Engineer: The target is a CSD domain-containing protein from Mycobacteriaceae: MATTGTVRFWNPEEGWGVIDSPETPSGCWAHFTHIQADAVTAARGYRNVDDGQSVEFTWEKVPQDGYEFRVIGVWPAVDTLQ

The starting design is an antibody Fv: VH: QVQLQESGPGLVKPSETLSLTCTVSGGSVSSSFGDWGWIRQPPGKGLEWIGSIHSGGSTYYNPSLKSRVTISVDTSKNQFSLKMNSMTAADTAVYYCARETHGYLPGSKEPLGTIIDYWGQGTLVTVSS VL: QSALTQPPSVSGAPGQRVAISCTGSSANIGAGGPVHWYQQLPRTAPKLLIYGNSKRRSGVPDRFSGSQSGTSASLVITGLQPEDEADYFCQSYDSSLGALVFGTGTKVTVL

Modelled complex:
Amino acid sequence: MATTGTVRFWNPEEGWGVIDSPETPSGCWAHFTHIQADAVTAARGYRNVDDGQSVEFTWEKVPQDGYEFRVIGVWPAVDTLQ
Amino acid sequence: QVQLQESGPGLVKPSETLSLTCTVSGGSVSSSFGDWGWIRQPPGKGLEWIGSIHSGGSTYYNPSLKSRVTISVDTSKNQFSLKMNSMTAADTAVYYCARETHGYLPGSKEPLGTIIDYWGQGTLVTVSS
Amino acid sequence: QSALTQPPSVSGAPGQRVAISCTGSSANIGAGGPVHWYQQLPRTAPKLLIYGNSKRRSGVPDRFSGSQSGTSASLVITGLQPEDEADYFCQSYDSSLGALVFGTGTKVTVL
């Protein structure tokens, strides 16, 4: 089940970061391989997110590098209504 | 919030190089939330995507224009730029800078592809001897 | 040659329904890429009207609706108003070109 979160930080050199969400209170570990690709982002090779970016993600409670939660899949959520 | 403004000469001689700059305010060209693009429209005609640049420097160009187009970014000035070589009368158009946004619909994981959510006001470039 | 095809013009009286088709190919609309629609009033920049095939941008009246099926998309304006007189462009991504592609444009005239 997907939930919303905010990228706490992203390390582009190492290809990992942490997502914050009320459902994963200590932080949720993410790897660049967890970032979803669509036709455009796959063609362009985008495999990172930015600090503070709004995302949706699915997660599991599995320890990873000192975090209690690990991302299964993550993707940017776009709100162009404003 | 994000505002885009084109600047550059309105008149270019045939065979010379067009150079346009887009100044971004209310946002950063370094952000990966969007790509920074150029789109043109000949008078009375349709829209043609020229190309775009990602914050990390990767560029993407319309294949029909790729051999004579360069897009670049200057993070210190919060600007991105278009250079187009070998201009001809057929290149007379209004040139727009734009922000291209990628991602998914909230709540549905439906891909949005690329949306052009902010456009500059446009600048007319005339190619004339 | 890679543009999405739209009728050059459509017209209707105030209150009528007009539809604008946007025909693409398996490399763009048919590859499952969403279609976006832009409204361009005279001597202004285009502005986003419909995104993700059918979602209205904030402030767009509900008389505008969009749909996509197969390799084509459609923009429908019901209850046509004089202020709807503008040019309308569809846009998608073409995976074979690696490029954004726009429709050829449709002028809507209110009679």

How does it sit?

Analyst: All structures, gains, losses and ties here are computational estimates, not measurements. Numbering is sequential along each chain; residues marked HC or LC belong to the antibody, the rest to the target.

In CDR-H1, HC Ser32 hydrogen-bonds to Asp50 and HC Asp35 forms a salt bridge with Arg44. CDR-H2 lies against Arg44 and Tyr46. In CDR-H3, HC Tyr104 rests against Gln36, Trp75 and Pro76, pairing its backbone with Pro76 and Val78. The light chain touches Val40 and Leu81.

Engineer: What does HC S31M + HC S32T do?

Analyst: Predicted affinity is essentially unchanged. HC Met31 only grazes Asp50, as serine does. HC Thr32 retains a hydroxyl and the hydrogen bonds to Asp50, adding some packing without evident benefit.

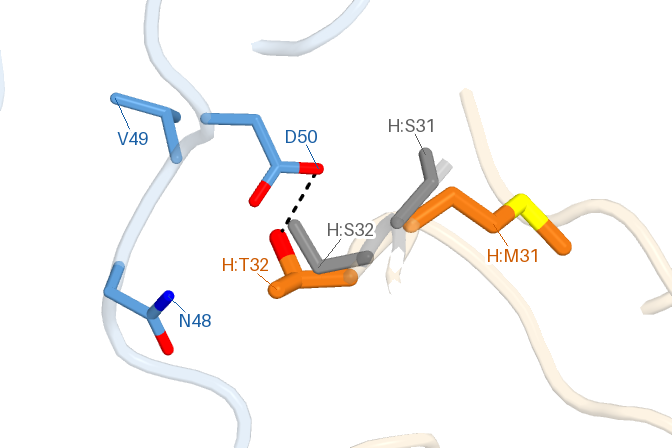
HC S31M + HC S32T near target Asn48, Val49 and Asp50, with old side chains gray, new ones orange and target residues blue. Only one of the repeated predictions is pictured each time, with dashes for its possible hydrogen bonds; some don't hold up in repeat predictions, and the text doesn't count them.

Engineer: And HC F33I + HC H54S?

Analyst: It ranks about level with the start. The smaller side chains largely give up contact with Gln53 and Tyr46, respectively, so neither ring seems essential.

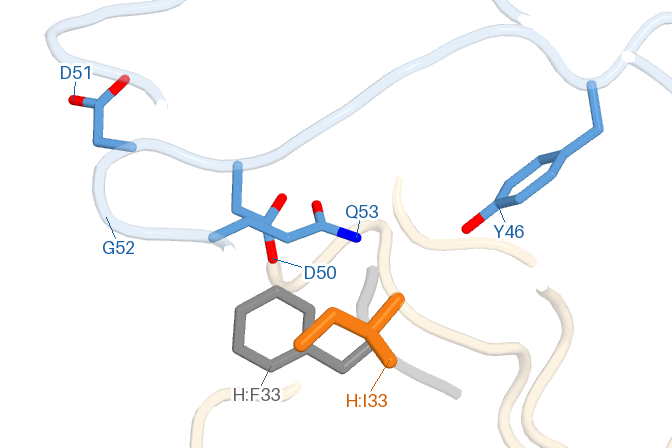
HC F33I near target Asp50 and Gln53.

Engineer: How about HC S31K + HC Y60F?

Analyst: Predicted binding is stronger, making this the current lead. HC Lys31 reaches Asp50, where a positive charge plausibly suits. HC Phe60, in CDR-H2, loses tyrosine's hydrogen bond to the Arg44 backbone but stays against Arg44 and Tyr46. New hydrogen bonds link HC Ser52 to Arg44, HC His54 to Asn48 and HC His102 to Tyr46. Neither substitution can take sole credit.

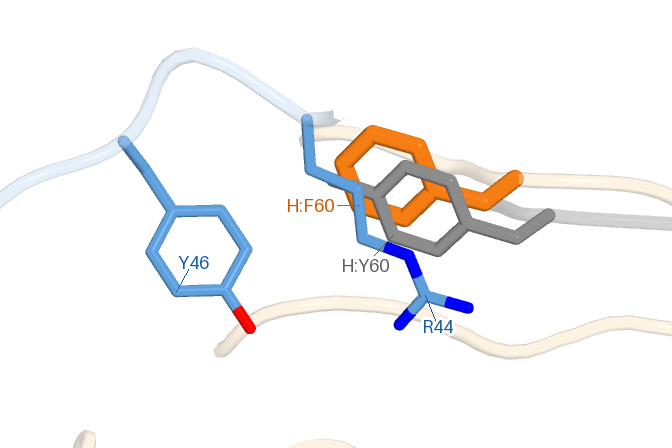
HC Y60F beside target Arg44 and Tyr46.

Engineer: What about HC H54I + HC Y104V?

Analyst: It ties with the current lead. HC Ile54 trades the Asn48 hydrogen bond for packing against Arg44. HC Val104 loses tyrosine's bonds to the Ala37 and Asp38 backbone but keeps Trp75 contact and the pairing with Pro76 and Val78. That pairing may matter more than the ring.

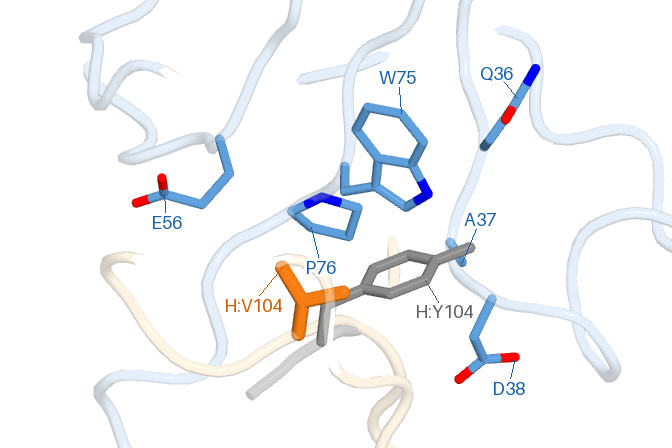
HC Y104V near target Asp38, Trp75 and Pro76.

Engineer: How does HC F60P + LC Y51R fare?

Analyst: It ranks lower. The framework's LC Arg51 gains a hydrogen bond to the Leu81 backbone, but HC Pro60 loses Tyr46, and the bonds gained with the current lead disappear. Proline may disturb CDR-H2, though the pair leaves that unresolved.

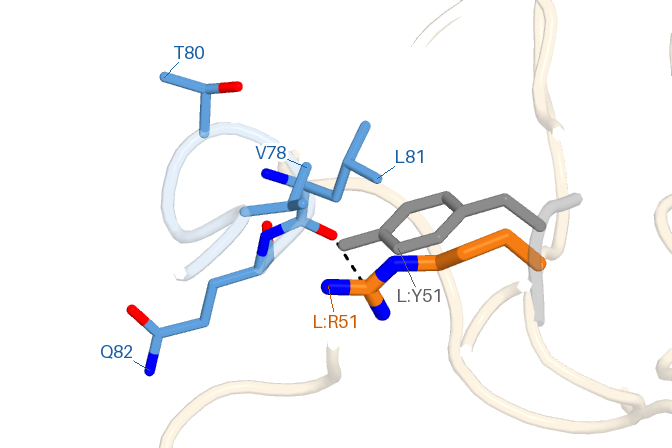
LC Y51R near target Thr80 and Leu81.

Engineer: And HC F33E alone?

Analyst: Predicted binding holds steady. The backbone hydrogen bond to Asp50 survives, while packing against Asp50 and Gln53 goes. Glutamate also puts like charges close together at Asp50, and the contacts don't explain why that is tolerated.

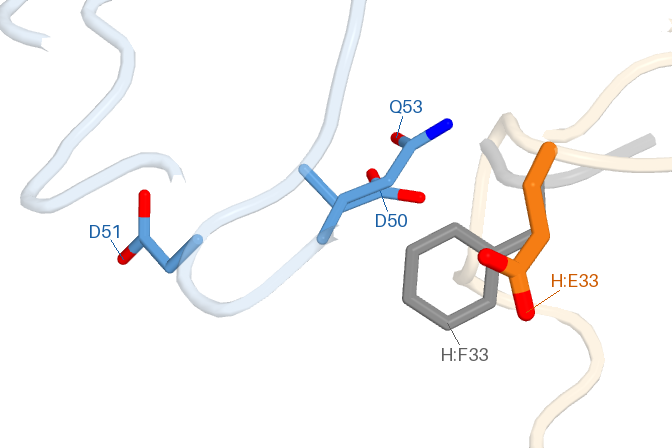
HC F33E near target Asp50, Asp51 and Gln53.

Engineer: What happens with HC F60Y + HC G107A?

Analyst: The pair is predicted to impair binding. The restored tyrosine touches Arg44 but not Tyr46, and HC Ala107 loses glycine's backbone hydrogen bond to Glu56. CDR-H3 may need glycine's flexibility there, but either substitution could be responsible.

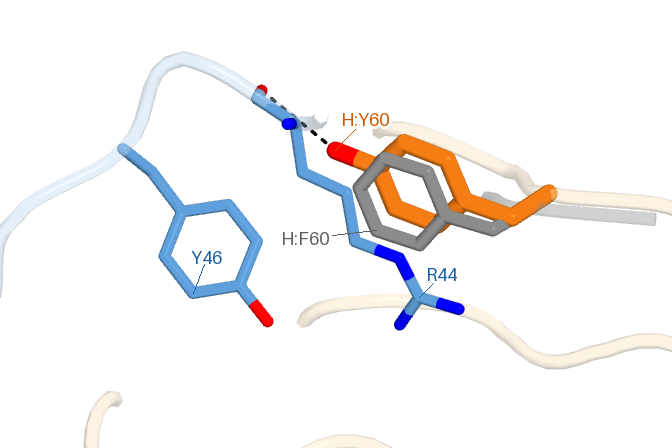
HC F60Y beside target Arg44 and Tyr46.

Engineer: What about HC Y118I?

Analyst: The ranking hardly moves. This CDR-H3 tyrosine merely brushes Gln82 and isoleucine makes no lasting contact, so little seems to be at stake.

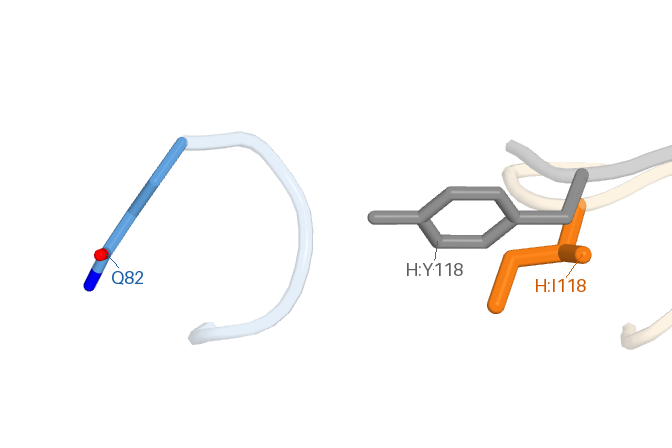
HC Y118I near target Gln82.

Engineer: And HC Y104L + LC S58Q?

Analyst: Predicted affinity is far lower. HC Leu104 lies against Gln36, Ala37 and Asp38, losing the backbone pairing with Pro76 and Val78, and HC Gly107 releases Glu56. In CDR-L2, LC Gln58 gives up serine's contact with Leu81. The displaced CDR-H3 is a plausible cause; valine, which branches nearer the backbone and favors strands, preserves that pairing.

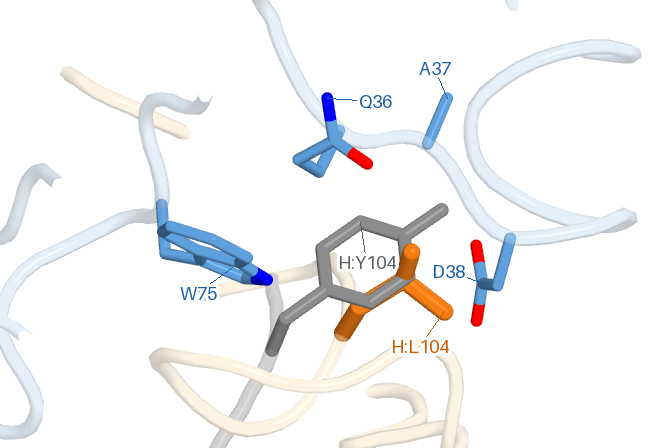
HC Y104L near target Gln36, Asp38 and Trp75, with the old binder laid onto the new pose.

Engineer: How about HC Y104D + LC Y51D?

Analyst: This variant ranks far lower. It has no reliable modelled placement, so its contacts are unknown. Aspartate would replace a ring lying against Trp75 with a charge near Asp38, which may be unfavorable, but the light-chain substitution could contribute.

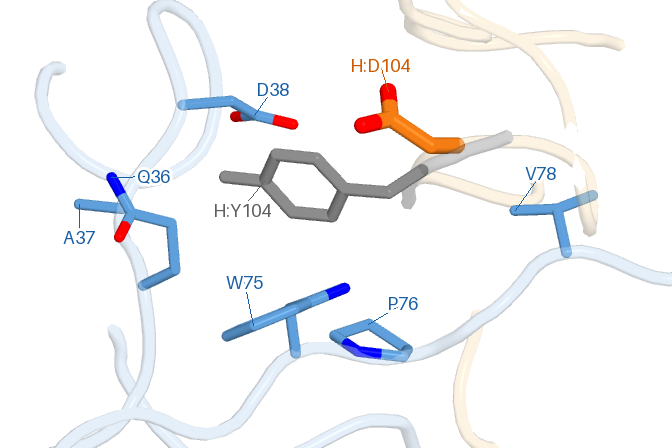
HC Y104D near target Asp38, Trp75 and Pro76, with the variant laid onto the earlier design's pose.

Engineer: What does LC Y51W do?

Analyst: Predicted affinity stays about the same. The larger ring settles against Thr80, which tyrosine only skims, while HC Ser52 loses Arg44 and HC Thr101 loses Val78. These shifts may cancel.

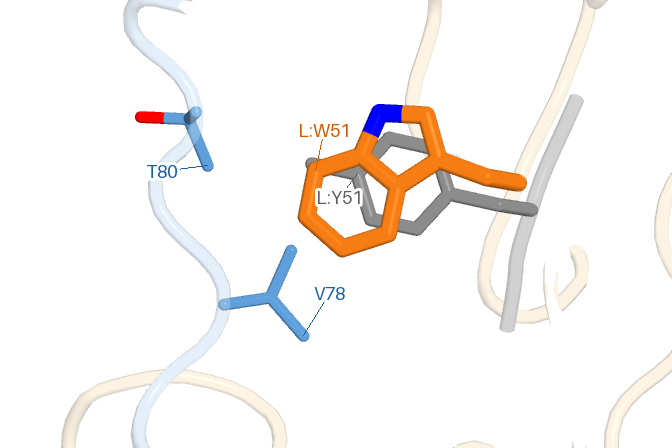
LC Y51W near target Val78 and Thr80.

Engineer: And HC L112E?

Analyst: It is predicted to diminish binding. This CDR-H3 leucine lies against Val78, whereas glutamate finds no stable partner, and hydrogen bonds to Gln36, Asp38 and Asn48 vanish elsewhere. A charge probably suits this hydrophobic spot poorly.

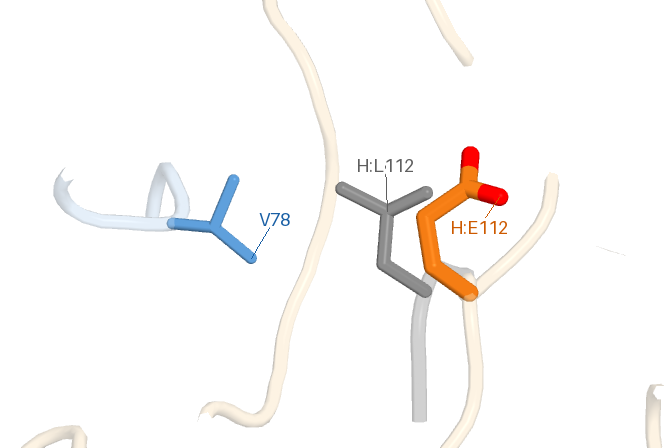
HC L112E near target Val78.

Engineer: What about HC D35L?

Analyst: It ranks alongside the current lead. Leucine touches Arg44 but forfeits the salt bridge and the Tyr46 hydrogen bond. Compensation may come from HC Ser58 bonding to Tyr46 and HC Lys109 forming a salt bridge with Glu56.

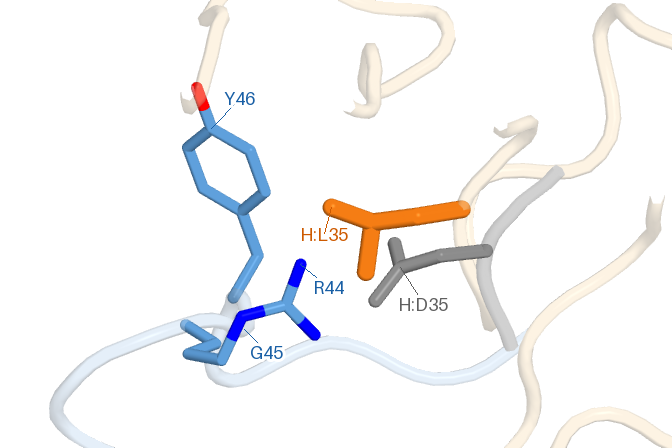
HC D35L beside target Arg44 and Tyr46.

Engineer: How does HC Y104L + HC Y118E fare?

Analyst: Predicted binding is much weaker, and the complex is too uncertain to read contacts from. Both variants with HC Leu104 drop sharply, and HC Tyr118 hardly meets the target, so suspicion falls on leucine, although it never appears alone.

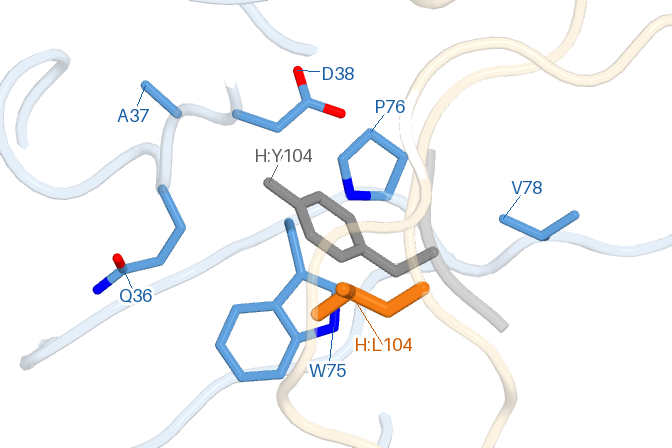
HC Y104L near target Trp75, Pro76 and Val78.

Engineer: And HC P106V + LC S58V?

Analyst: The pair is predicted to boost binding and becomes the current lead. Unlike proline, valine has a backbone NH to donate. HC Val106 forms a backbone hydrogen bond with Val78 and extends its packing from Ala77 and Val78 to Glu56 and Asp79. LC Val58 pairs with the Leu81 backbone and contacts Thr80 and Gln82, while LC Tyr51 also bonds to Leu81. Both valines appear to secure the target's C-terminal stretch, but their shares are unknown.

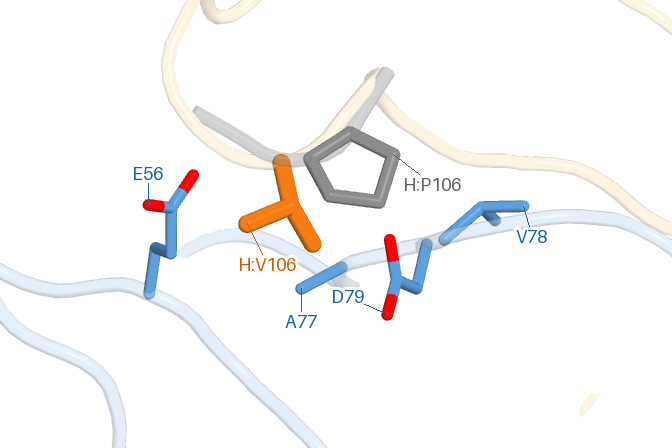
HC P106V near target Glu56, Ala77, Val78 and Asp79.

Engineer: What happens with HC G103E?

Analyst: Predicted affinity is higher, so this is now the current lead. Glycine scarcely reaches Pro76, whereas glutamate lies against it, and neighboring HC His102 gains contact with Val40 and Thr41. HC Leu112 loses Val78, and HC Ser32 a bond to Asn48. With no salt bridge from the glutamate, the gain probably reflects packing rather than charge.

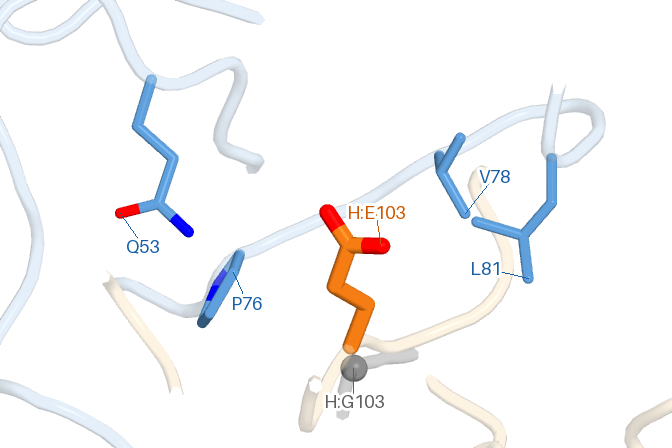
HC G103E near target Pro76 and Val78.

Engineer: How about HC K31H + HC H54W?

Analyst: It ranks much lower, with no dependable binding arrangement. In the current lead, HC Lys31 only skirts Asp50 and Asp51, while HC His54 meets Tyr46 and bonds to Asn48. Since serine and isoleucine are tolerated at HC position 54, tryptophan may be too bulky, though its effect isn't isolated.

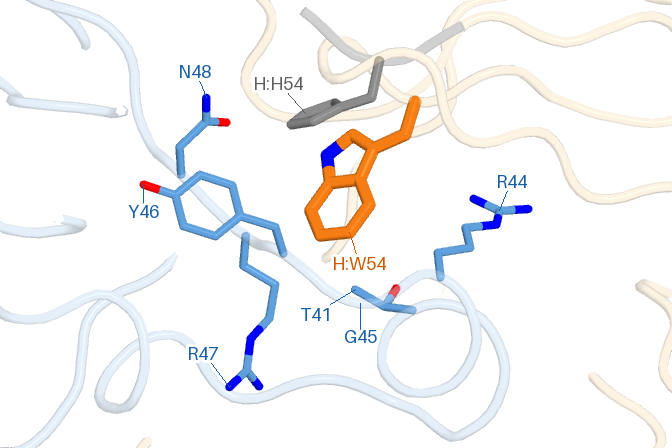
HC H54W near target Tyr46 and Asn48.

Engineer: And HC D35E + LC V58D?

Analyst: Predicted binding is comparable, and the current lead stays. HC Glu35 preserves the Arg44 salt bridge and Tyr46 hydrogen bond. LC Asp58 loses Thr80 but keeps the Leu81 backbone pairing, which evidently doesn't require valine.

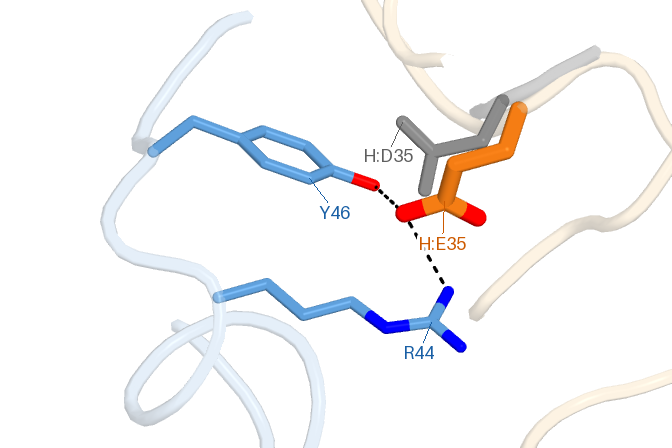
HC D35E beside target Arg44 and Tyr46.

Engineer: Which design comes out best overall?

Analyst: The one carrying HC S31K + HC Y60F + HC G103E + HC P106V + LC S58V. It ranks far higher than the start, and its modelled interface is confident.

Its sequence is: VH: QVQLQESGPGLVKPSETLSLTCTVSGGSVSKSFGDWGWIRQPPGKGLEWIGSIHSGGSTFYNPSLKSRVTISVDTSKNQFSLKMNSMTAADTAVYYCARETHEYLVGSKEPLGTIIDYWGQGTLVTVSS VL: QSALTQPPSVSGAPGQRVAISCTGSSANIGAGGPVHWYQQLPRTAPKLLIYGNSKRRVGVPDRFSGSQSGTSASLVITGLQPEDEADYFCQSYDSSLGALVFGTGTKVTVL

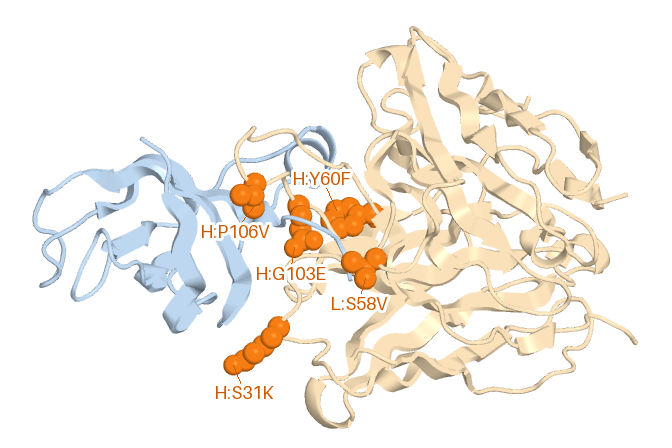
The whole final complex, with the target pale blue, the binder pale orange and side chains that differ from the start as orange spheres.

Engineer: What does this target want from a binder?

Analyst: The predictions favor backbone pairing along Pro76, Val78 and Leu81, with close packing around it. That means tyrosine at HC 104, where valine is tolerated, valine at HC 106 and LC 58, and a side chain at HC 103, such as glutamate, that reaches Pro76. They also favor keeping HC Gly107 by Glu56 and leucine at HC 112.

Around Arg44, Tyr46 and Asn48, the preferred arrangement has phenylalanine at HC 60 and a modestly sized residue at HC 54. An acid at HC 35 supplies a salt bridge but is replaceable. Asp50 takes backbone hydrogen bonds from CDR-H1, with HC Lys31 nearby, while HC 33 and HC 118 seem permissive.

The predictions argue against glutamate at HC 112 and, less certainly because they come in pairs, leucine or aspartate at HC 104, tryptophan at HC 54, proline at HC 60 and alanine at HC 107.